User: The target is the small ribosomal subunit protein uS15c from Mamiellales, possibly just one domain of it.

Target sequence: MTRPNLDDESIQMFKTGPNDTGSSSLQIALLTKRIESLTEHLLVNKKDYACQRGLRILLGQRSRLMKYLMKKDRAEYERVMDGLNLRIKSA

Starting antibody Fv, numbered sequentially along the heavy (H:) and light (L:) chains: VH: EVKLQESGPGLVAPSQSLSITCTVSGFSLTDYDVNWVRQPPGKGLEWLGMISGGGTTVYNSALKSRLSISKDNSKSQVFLKMNSLQTDDTARYYCARDSDGEDFNAIVYWGQGTSVTVSS VL: DIELTQSPASLAVSLGQRATISCRASKSVKSGGLDLLFWYQQKPGQPPKLLIYLALLLASGVPDRFWGSGSGTDFTLNIHPVEEEDAATYYCQHGDSDQGTFGAGTKLEIK

Predicted complex (target, then binder):
């Protein structure tokens, strides 16, 4: 079991170019960082339903980007999932 | 509206094979995983296997030698076949779809199930 | 393969009291920081209904008197206050990799 470290420096590996601020790969990495933060919060604050709703939104956003990337560029999808230690979904 | 509906033989003799068809609507089989789950009368749920959007199959290891899952994307149908039936294969058989999100094998949309009795 | 052990096999709870149902995994169900554990309610003659996903998150339309707790290997489903409509069998489920596994179930009865 491994948790990725997504500090600001680690996010750079997911940019598709030096000026990338919005690619699917980068957005998946940023969403993953936010998801990890909210999950840690919920372990202590189990009935924080506003946070639960926020987490559900982030999970949905990331899922849509993952599906898009998987269809558009399977190799890049696999690179991003591996770098974030996330499960690679079968084709 | 997402729907799944199972259609099966009802009564099957021991040693014979089971074929069940799951007909889906409201979504594309190329985009979602479909699971098969059974439940013997008065007992718990047993996951049988799944077929992914891309056609990859995974089976319950205890039943793998007897199971086959396939699909026809154009007909919106998923098929379960199970060989060498015995009386303890008597159960309600469900097909079910995963969630829209990252809920990894969370099973949200269930058919009503079809009852299969294995008896002479 | 991960085994899920639910306890108790059955329990009876008075209206308004708290019910606690346990699910223990033989190995951690955590993947990418998320516990891949789900709770379902099943009433006789009906397919299962998702209650809690990812161990903690309340499914749509489920009242907040239901909540999940736990992480890693030890999980609980809690109901407080228990109402008559909560009489059902409850299942935990683990969805890791390409495999689903259900616990044996816990039958909740109202005294």
């Amino acid at each position: 079991m491994t948790r990725p470290n997504l500090d600001d420096e680690s996010i750079q590996m997911f940019k598709t170019g030096p000026n990338d601020t919005g690619s699917s790969s980068l957005q998946i990495a940023l969403l993953t960082k936010r998801i990890e933060s909210l999950t840690e919060h919920l372990l202590v604050n189990k009935k924080d339903y506003a946070c639960q709703r926020g987490l559900r939104i982030l999970l949905g956003q990331r899922s849509r980007l993952m599906k898009y990337l998987m269809k558009k560029d399977r190799a890049e999808y696999e690179r991003v999932m591996d770098g974030l230690n996330l499960r690679i979904k079968s084709a | 509206e997402v729907k799944l509906q199972e259609s099966g033989p009802g009564l099957v003799a021991p040693s014979q094979s089971l074929s069940i068809t799951c007909t889906v609507s409201g979504f594309s089989l190329t985009d979602y995983d479909v699971n098969w789950v059974r439940q013997p009368p008065g007992k718990g749920l047993e996951w049988l296997g799944m077929i992914s959007g891309g056609g990859t199959t995974v089976y319950n290891s205890a039943l793998k030698s007897r199971l086959s899952i396939s699909k026809d994307n154009s007909k919106s149908q998923v098929f379960l076949k199970m060989n060498s039936l015995q009386t303890d294969d008597t159960a309600r058989y469900y097909c079910a779809r995963d969630s829209d999100g990252e809920d990894f094998n969370a099973i949200v949309y269930w058919g009503q199930g079809t009852s299969v009795t294995v008896s002479s | 393969d991960i085994e899920l052990t639910q306890s108790p096999a059955s329990l009876a709870v008075s209206l308004g009291q708290r019910a606690t149902i346990s699910c223990r995994a033989s190995k951690s169900v955590k993947s990418g920081g998320l516990d891949l554990l789900f709770w379902y309610q099943q009433k006789p003659g009906q397919p299962p209904k998702l209650l809690i996903y990812l161990a903690l998150l309340l499914a749509s339309g489920v009242p907040d008197r239901f909540w999940g707790s736990g992480s890693g290997t030890d999980f609980t489903l809690n109901i407080h206050p228990v109402e008559e409509e909560d009489a059902a069998t409850y299942y935990c489920q683990h969805g890791d990799s390409d495999q689903g596994t259900f616990g044996a179930g816990t039958k909740l009865e109202i005294k």

Reply: Every structure and outcome here is a computed prediction, and none has been confirmed by experiment.

User: The first step is H:S52Y + L:L56S + L:D98E. H:S52 in CDR-H2 hydrogen-bonds to the backbone of the target's A91. L:L56 in CDR-L2 rests against L42 and makes a backbone hydrogen bond to Q52, while L:D98 in CDR-L3 has no stable contact. Does this variant improve predicted binding?

Reply: No, it is a regression, so the starting design remains the parent. The tyrosine lies along K89, S90 and A91 without the serine's hydrogen bond, and L:E98 bonds to S90. L:S56 only grazes Q52. Giving up leucine's hydrophobic contact may be costly, though the substitutions cannot be judged separately.

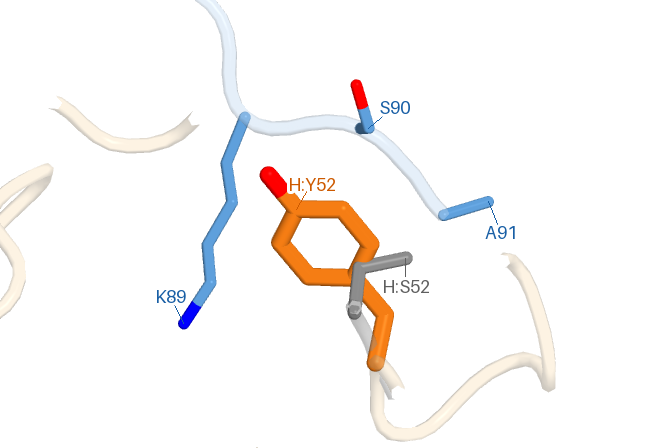
H:S52Y beside K89, S90 and A91, with the old side chain in gray, the new one in orange and target residues in blue. Each close-up shows one of several predicted models, with close polar atoms joined by dashes; the description keeps to bonds found in a majority of the models.

User: Next is H:G101S + L:D96Q. H:G101 in CDR-H3 brushes S63, and L:D96 in CDR-L3 has no lasting contact. Is the variant predicted to lose affinity?

Reply: No, it is predicted to gain affinity, and it becomes the parent. H:S101 lightly touches S63 and K89, and L:Q96 just reaches R87. Nearby, H:E102 gains a salt bridge to K67, although H:D31 loses its bridge to K71. With such faint direct contacts, the benefit may come from how the loops settle.

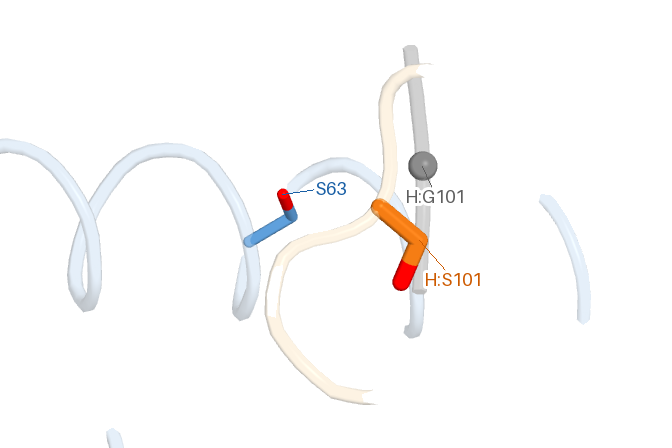
H:G101S near the target's S63.

User: H:T56 in CDR-H2 sits against S90 and hydrogen-bonds to the A91 backbone. L:G32 in CDR-L1 bonds to N85, backbone to backbone. After H:T56G + L:G32N, is the modelled binding more or less avid?

Reply: Less avid, it seems, and the parent stays. H:G56 loses hold of the target's C-terminal tail. L:N32 meets L86 and bonds to the R87 backbone, but the N85 bond disappears, as does the one from L:S31 to R87. Either the missing threonine or a rearranged CDR-L1 could be responsible.

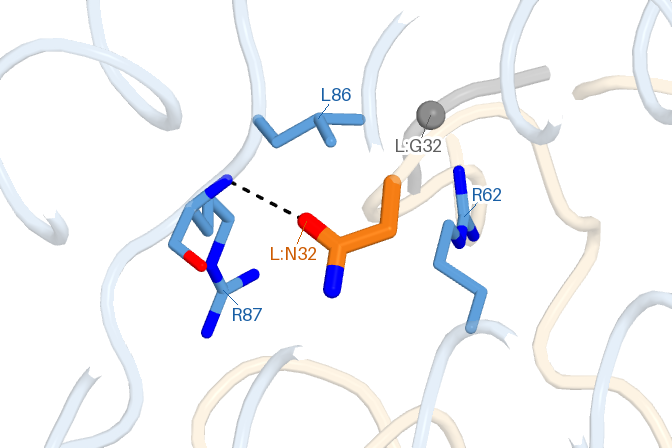
L:G32N with R62, L86 and R87, the old binder laid onto the new pose.

User: H:D33 in CDR-H1 has marginal contact with K89, H:G54 in CDR-H2 with A91, and H:S101 with S63 and K89. Is predicted binding better after H:D33M + H:G54D + H:S101R, or not?

Reply: Not better. It is far worse, and the set is dropped. H:M33 finds no partner, H:D54 leans on S90, and H:R101 skims R56 and G60. Both H:S52 and H:T56 lose their bonds to A91. Removing an acid near K89 and bringing arginine toward a basic helix are both plausible penalties.

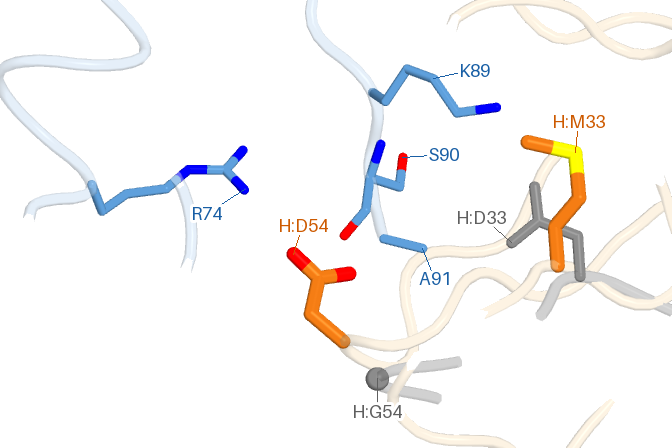
H:G54D and H:D33M with R74, K89, S90 and A91.

User: L:G95 in CDR-L3 makes glancing contact with R87. Does L:G95S represent a predicted improvement?

Reply: No, a regression, so the glycine stays. The serine has no steady contact, and L:D98 loses a hydrogen bond it makes to S90 in the parent. The loop may need glycine's small size or backbone freedom to approach the tail.

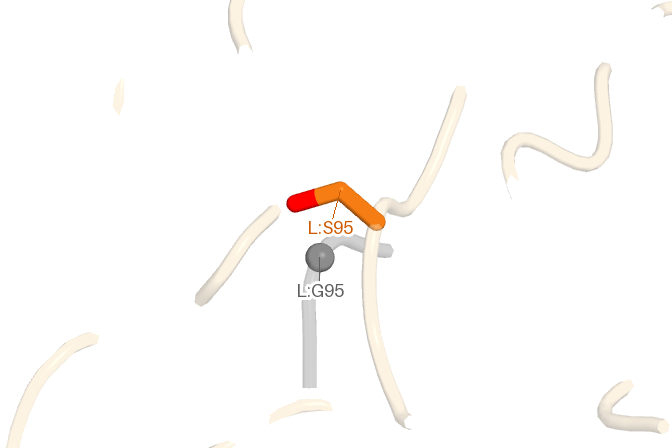
L:G95S, with no target residue close enough to be drawn.

User: Now H:S101R + L:L56V. H:S101 still brushes S63 and K89, while L:L56 nestles against L42 and L43 and keeps its backbone bond to Q52. Is affinity expected to fall?

Reply: Yes, the prediction is a loss, and neither substitution is kept. H:R101 lies against L59, while neighboring H:E102 loses its salt bridge to K67. L:V56 retains L42 and the Q52 bond but no longer reaches L43. Valine may be too short for this hydrophobic patch, or arginine may unsettle CDR-H3.

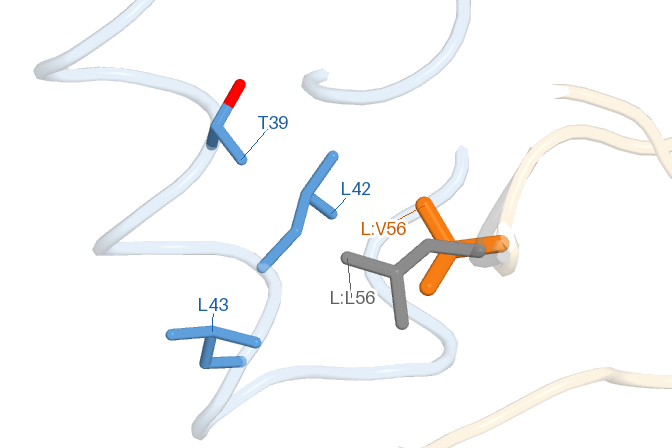
L:L56V beside T39, L42 and L43.

User: H:F104 in CDR-H3 only grazes R87. After H:F104L, does the binder hold the target more or less avidly in the model?

Reply: Apparently neither, so the parent is retained. The leucine makes no stable contact. Elsewhere, H:D31 and H:Y32 gain polar contacts with K71 and K67 respectively, while H:D103 leaves M66. The aromatic ring seems to contribute little in this parent.

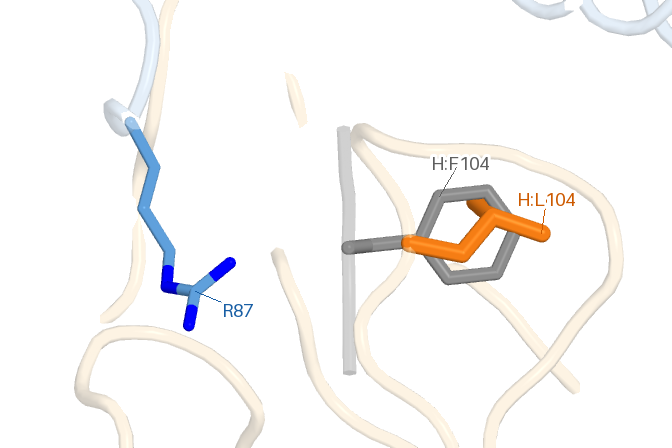
H:F104L near the target's R87.

User: H:T56 contacts S90 and bonds to A91, and L:Q96 lightly touches R87. Is computed binding better after H:T56F + L:Q96D, which restores the original aspartate?

Reply: No, it is worse, and both are discarded. Phenylalanine still covers S90 but has no hydroxyl to bond with A91, and H:S52 loses its A91 bond too. L:D96 has no steady contact despite its charge complementing R87. Both H:T56 replacements remove a hydroxyl, which may matter, but this step also undoes part of an earlier gain.

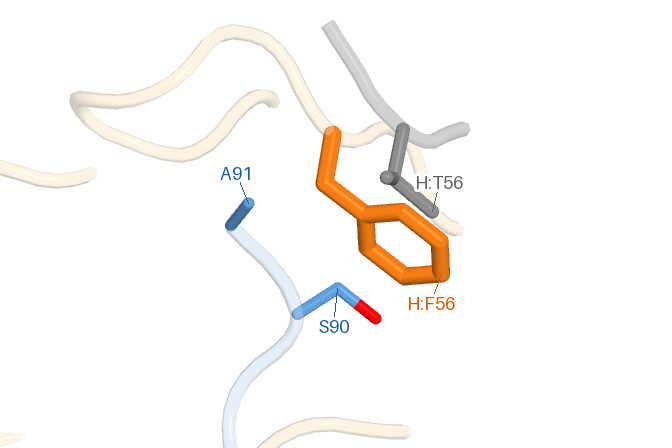
H:T56F beside S90 and A91.

User: H:G54 and H:G55 in CDR-H2 both skim A91, and L:S31 in CDR-L1 hydrogen-bonds to the R87 backbone. Does H:G54S + H:G55R + L:S31Y improve the predicted binding?

Reply: No, it sets it back, and the parent stands. H:S54 gains a bond to A91, but H:T56 loses its own, and H:R55 finds nothing to hold. L:Y31 only brushes N85, L86 and R87. Trading serine's backbone hydrogen bond for a loosely placed ring probably contributes, and the K67 salt bridge from H:E102 also goes.

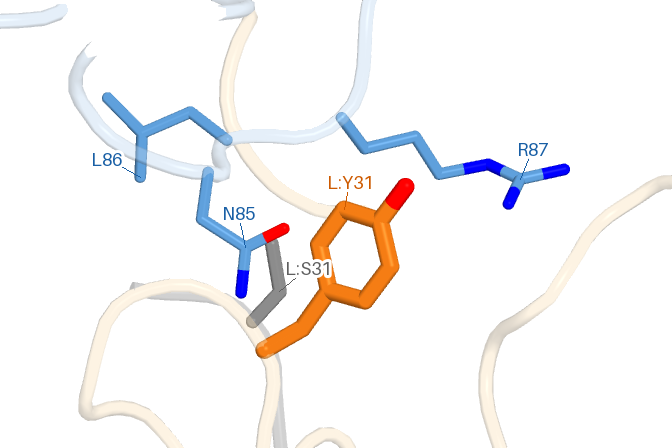
L:S31Y alongside N85, L86 and R87.

User: L:L34 in CDR-L1 presses against I35. Does L:L34V lose affinity in the prediction?

Reply: No, predicted affinity rises, and this is the new parent. The valine itself touches I35, T39 and L59 only lightly. However, L:G32 gains a backbone bond to R62, L:G33 gains one to T39, and L:L36 meets R87. The shorter side chain probably lets the loop sit closer to the helices, outweighing the polar contacts CDR-H3 loses with S63 and K89.

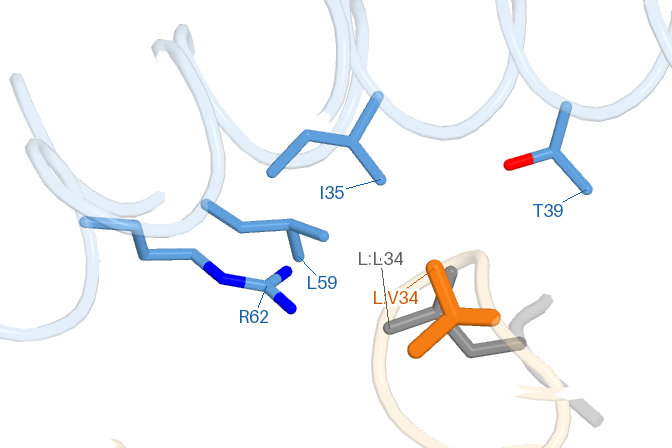
L:L34V among I35, T39, L59 and R62.

User: H:N105 in CDR-H3 rests on R87, which L:S97 in CDR-L3 just reaches. After H:N105G + L:S97D, is predicted binding more or less avid?

Reply: It looks unchanged, and the parent stays. Neither new residue holds the target, so the added acid forms no salt bridge with R87. H:D98 also loses its bridge to K89, and H:S52 its bond to A91. The contacts do not explain why these losses cost so little.

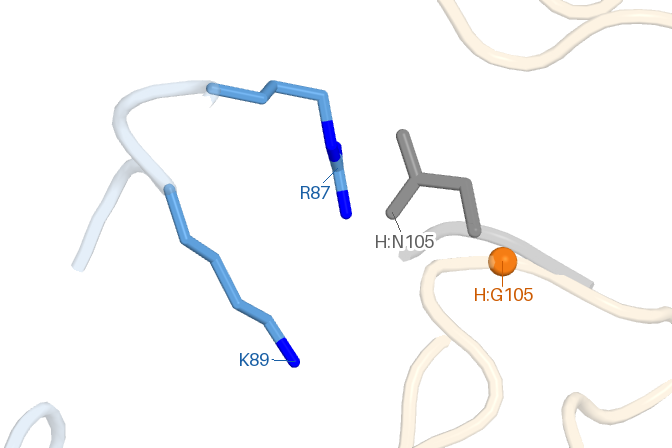
H:N105G near R87 and K89.

User: L:G32 now makes backbone bonds to R62 and N85, and L:L36, also in CDR-L1, lies against R87. Is modelled binding better after L:G32W + L:L36E?

Reply: No, far worse, and the pair is rejected. Tryptophan lies against R62 and L86 but loses the glycine's bonds, and L:E36 does not engage R87. L:S31 and L:G95 also lose their bonds to the R87 backbone. The bulky ring may pry the loop away from the tail, though the glutamate could share the blame.

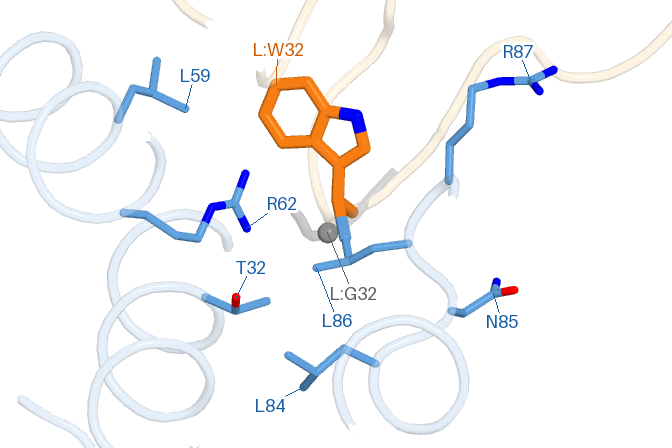
L:G32W among T32, L59, R62, L84, N85, L86 and R87.

User: H:S99 in CDR-H3 and L:G100 in CDR-L3 have no stable target contact, and H:D100 brushes S63. Is H:S99Y + H:D100N + L:G100I a predicted improvement?

Reply: Yes, an improvement, and all three pass into the parent. H:Y99 and L:I100 have no stable contact either, and H:N100 only grazes K67. Elsewhere, L:V34 settles against L59 and L:L57 against R56, while some heavy-chain bonds to A91, K89 and S63 disappear. The effect is probably indirect, perhaps through loop shape, and no single substitution can take the credit.

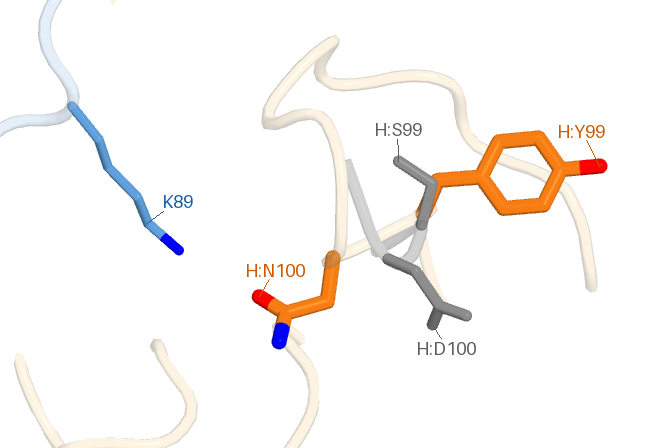
H:D100N and H:S99Y with the target's K89.

User: L:S31 bonds to the R87 backbone, the framework residue L:Y53 skims R56, and L:L56 contacts L43 while bonding to Q52. Is L:S31N + L:Y53L + L:L56Y expected to lose affinity?

Reply: Yes, a large loss is predicted, so the parent is kept. L:N31 preserves the R87 bond and leans on L86 and R87, L:L53 still skims R56, and L:Y56 keeps the leucine's contacts while adding K46. Yet CDR-L1 loses its backbone bonds to R62 and T39 and its contact with L59. The larger residues may displace that loop, and new CDR-H3 bonds to R62, S63 and R87 do not compensate.

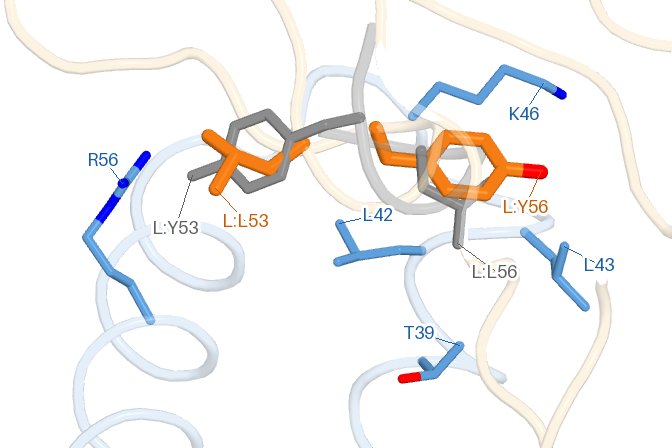
L:L56Y and L:Y53L with T39, L42, L43, K46 and R56.

User: L:G32 retains its backbone bonds to R62 and N85. After L:G32Y alone, is the computed binding more or less avid?

Reply: Much less avid, it seems, and the glycine stays. The binder shifts position, with tyrosine against T32, L84 and N85 and bonded to the G83 backbone. The glycine's bonds vanish, along with the L:S31 bond to R87 and the L:V34 contact with L59. Together with the asparagine and tryptophan variants, this suggests that the close fit leaves little room for a side chain.

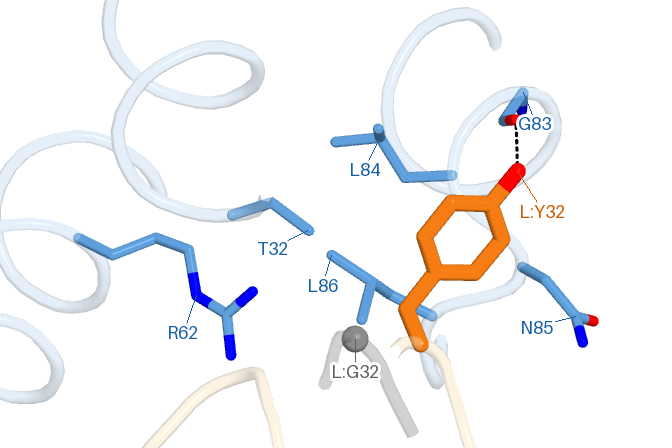
L:G32Y among T32, R62, G83, L84, N85 and L86.

User: Which design is best overall?

Reply: The best carries H:S99Y + H:D100N + H:G101S + L:L34V + L:D96Q + L:G100I. It is predicted to bind far better than the start, with a confidently modelled interface.

Its sequence is: VH: EVKLQESGPGLVAPSQSLSITCTVSGFSLTDYDVNWVRQPPGKGLEWLGMISGGGTTVYNSALKSRLSISKDNSKSQVFLKMNSLQTDDTARYYCARDYNSEDFNAIVYWGQGTSVTVSS VL: DIELTQSPASLAVSLGQRATISCRASKSVKSGGVDLLFWYQQKPGQPPKLLIYLALLLASGVPDRFWGSGSGTDFTLNIHPVEEEDAATYYCQHGQSDQITFGAGTKLEIK

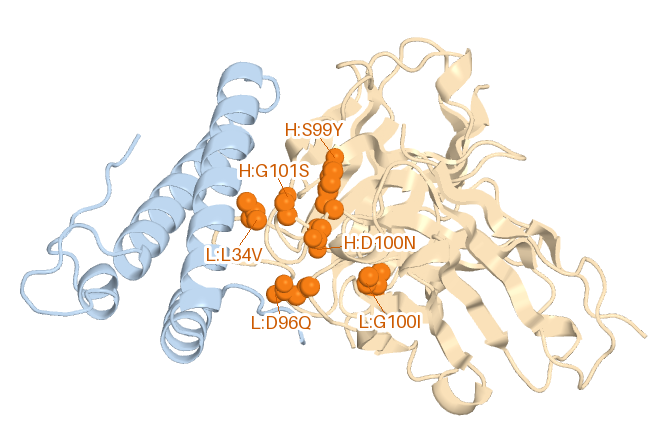
The whole final complex, with the target in pale blue, the binder in pale orange and side chains that differ from the start as orange spheres.

User: What does this target want from a binder?

Reply: The predictions favor a compact CDR-L1 that brings its backbone close to the target. L:S31 bonds to R87, L:G32 to R62 and N85, and L:G33 to T39, while valine at L:34 meets L59 and does better than leucine.

The helical surface suits hydrophobic side chains. L:L56 covers L43, L:L57 lies against Q52, L55 and R56, L:L58 meets Y49, and H:F104 reaches L59. The light-chain framework extends the contact, notably through L:W67 against K46 and K47.

The basic tail is matched by well-placed acids, with H:D33 pairing with K89, and H:D103 and L:D98 with R87. L:G95 and L:Q96 add backbone bonds to R87. Extra negative charge nearby is not automatically useful, as aspartates at L:96 and L:97 find no partner.

The predictions argue most clearly against enlarging L:G32, and also against serine at L:95. Replacing L:S31, L:L56 or H:T56, or placing arginine at H:101, also looks unfavorable, though that evidence comes only from combined substitutions.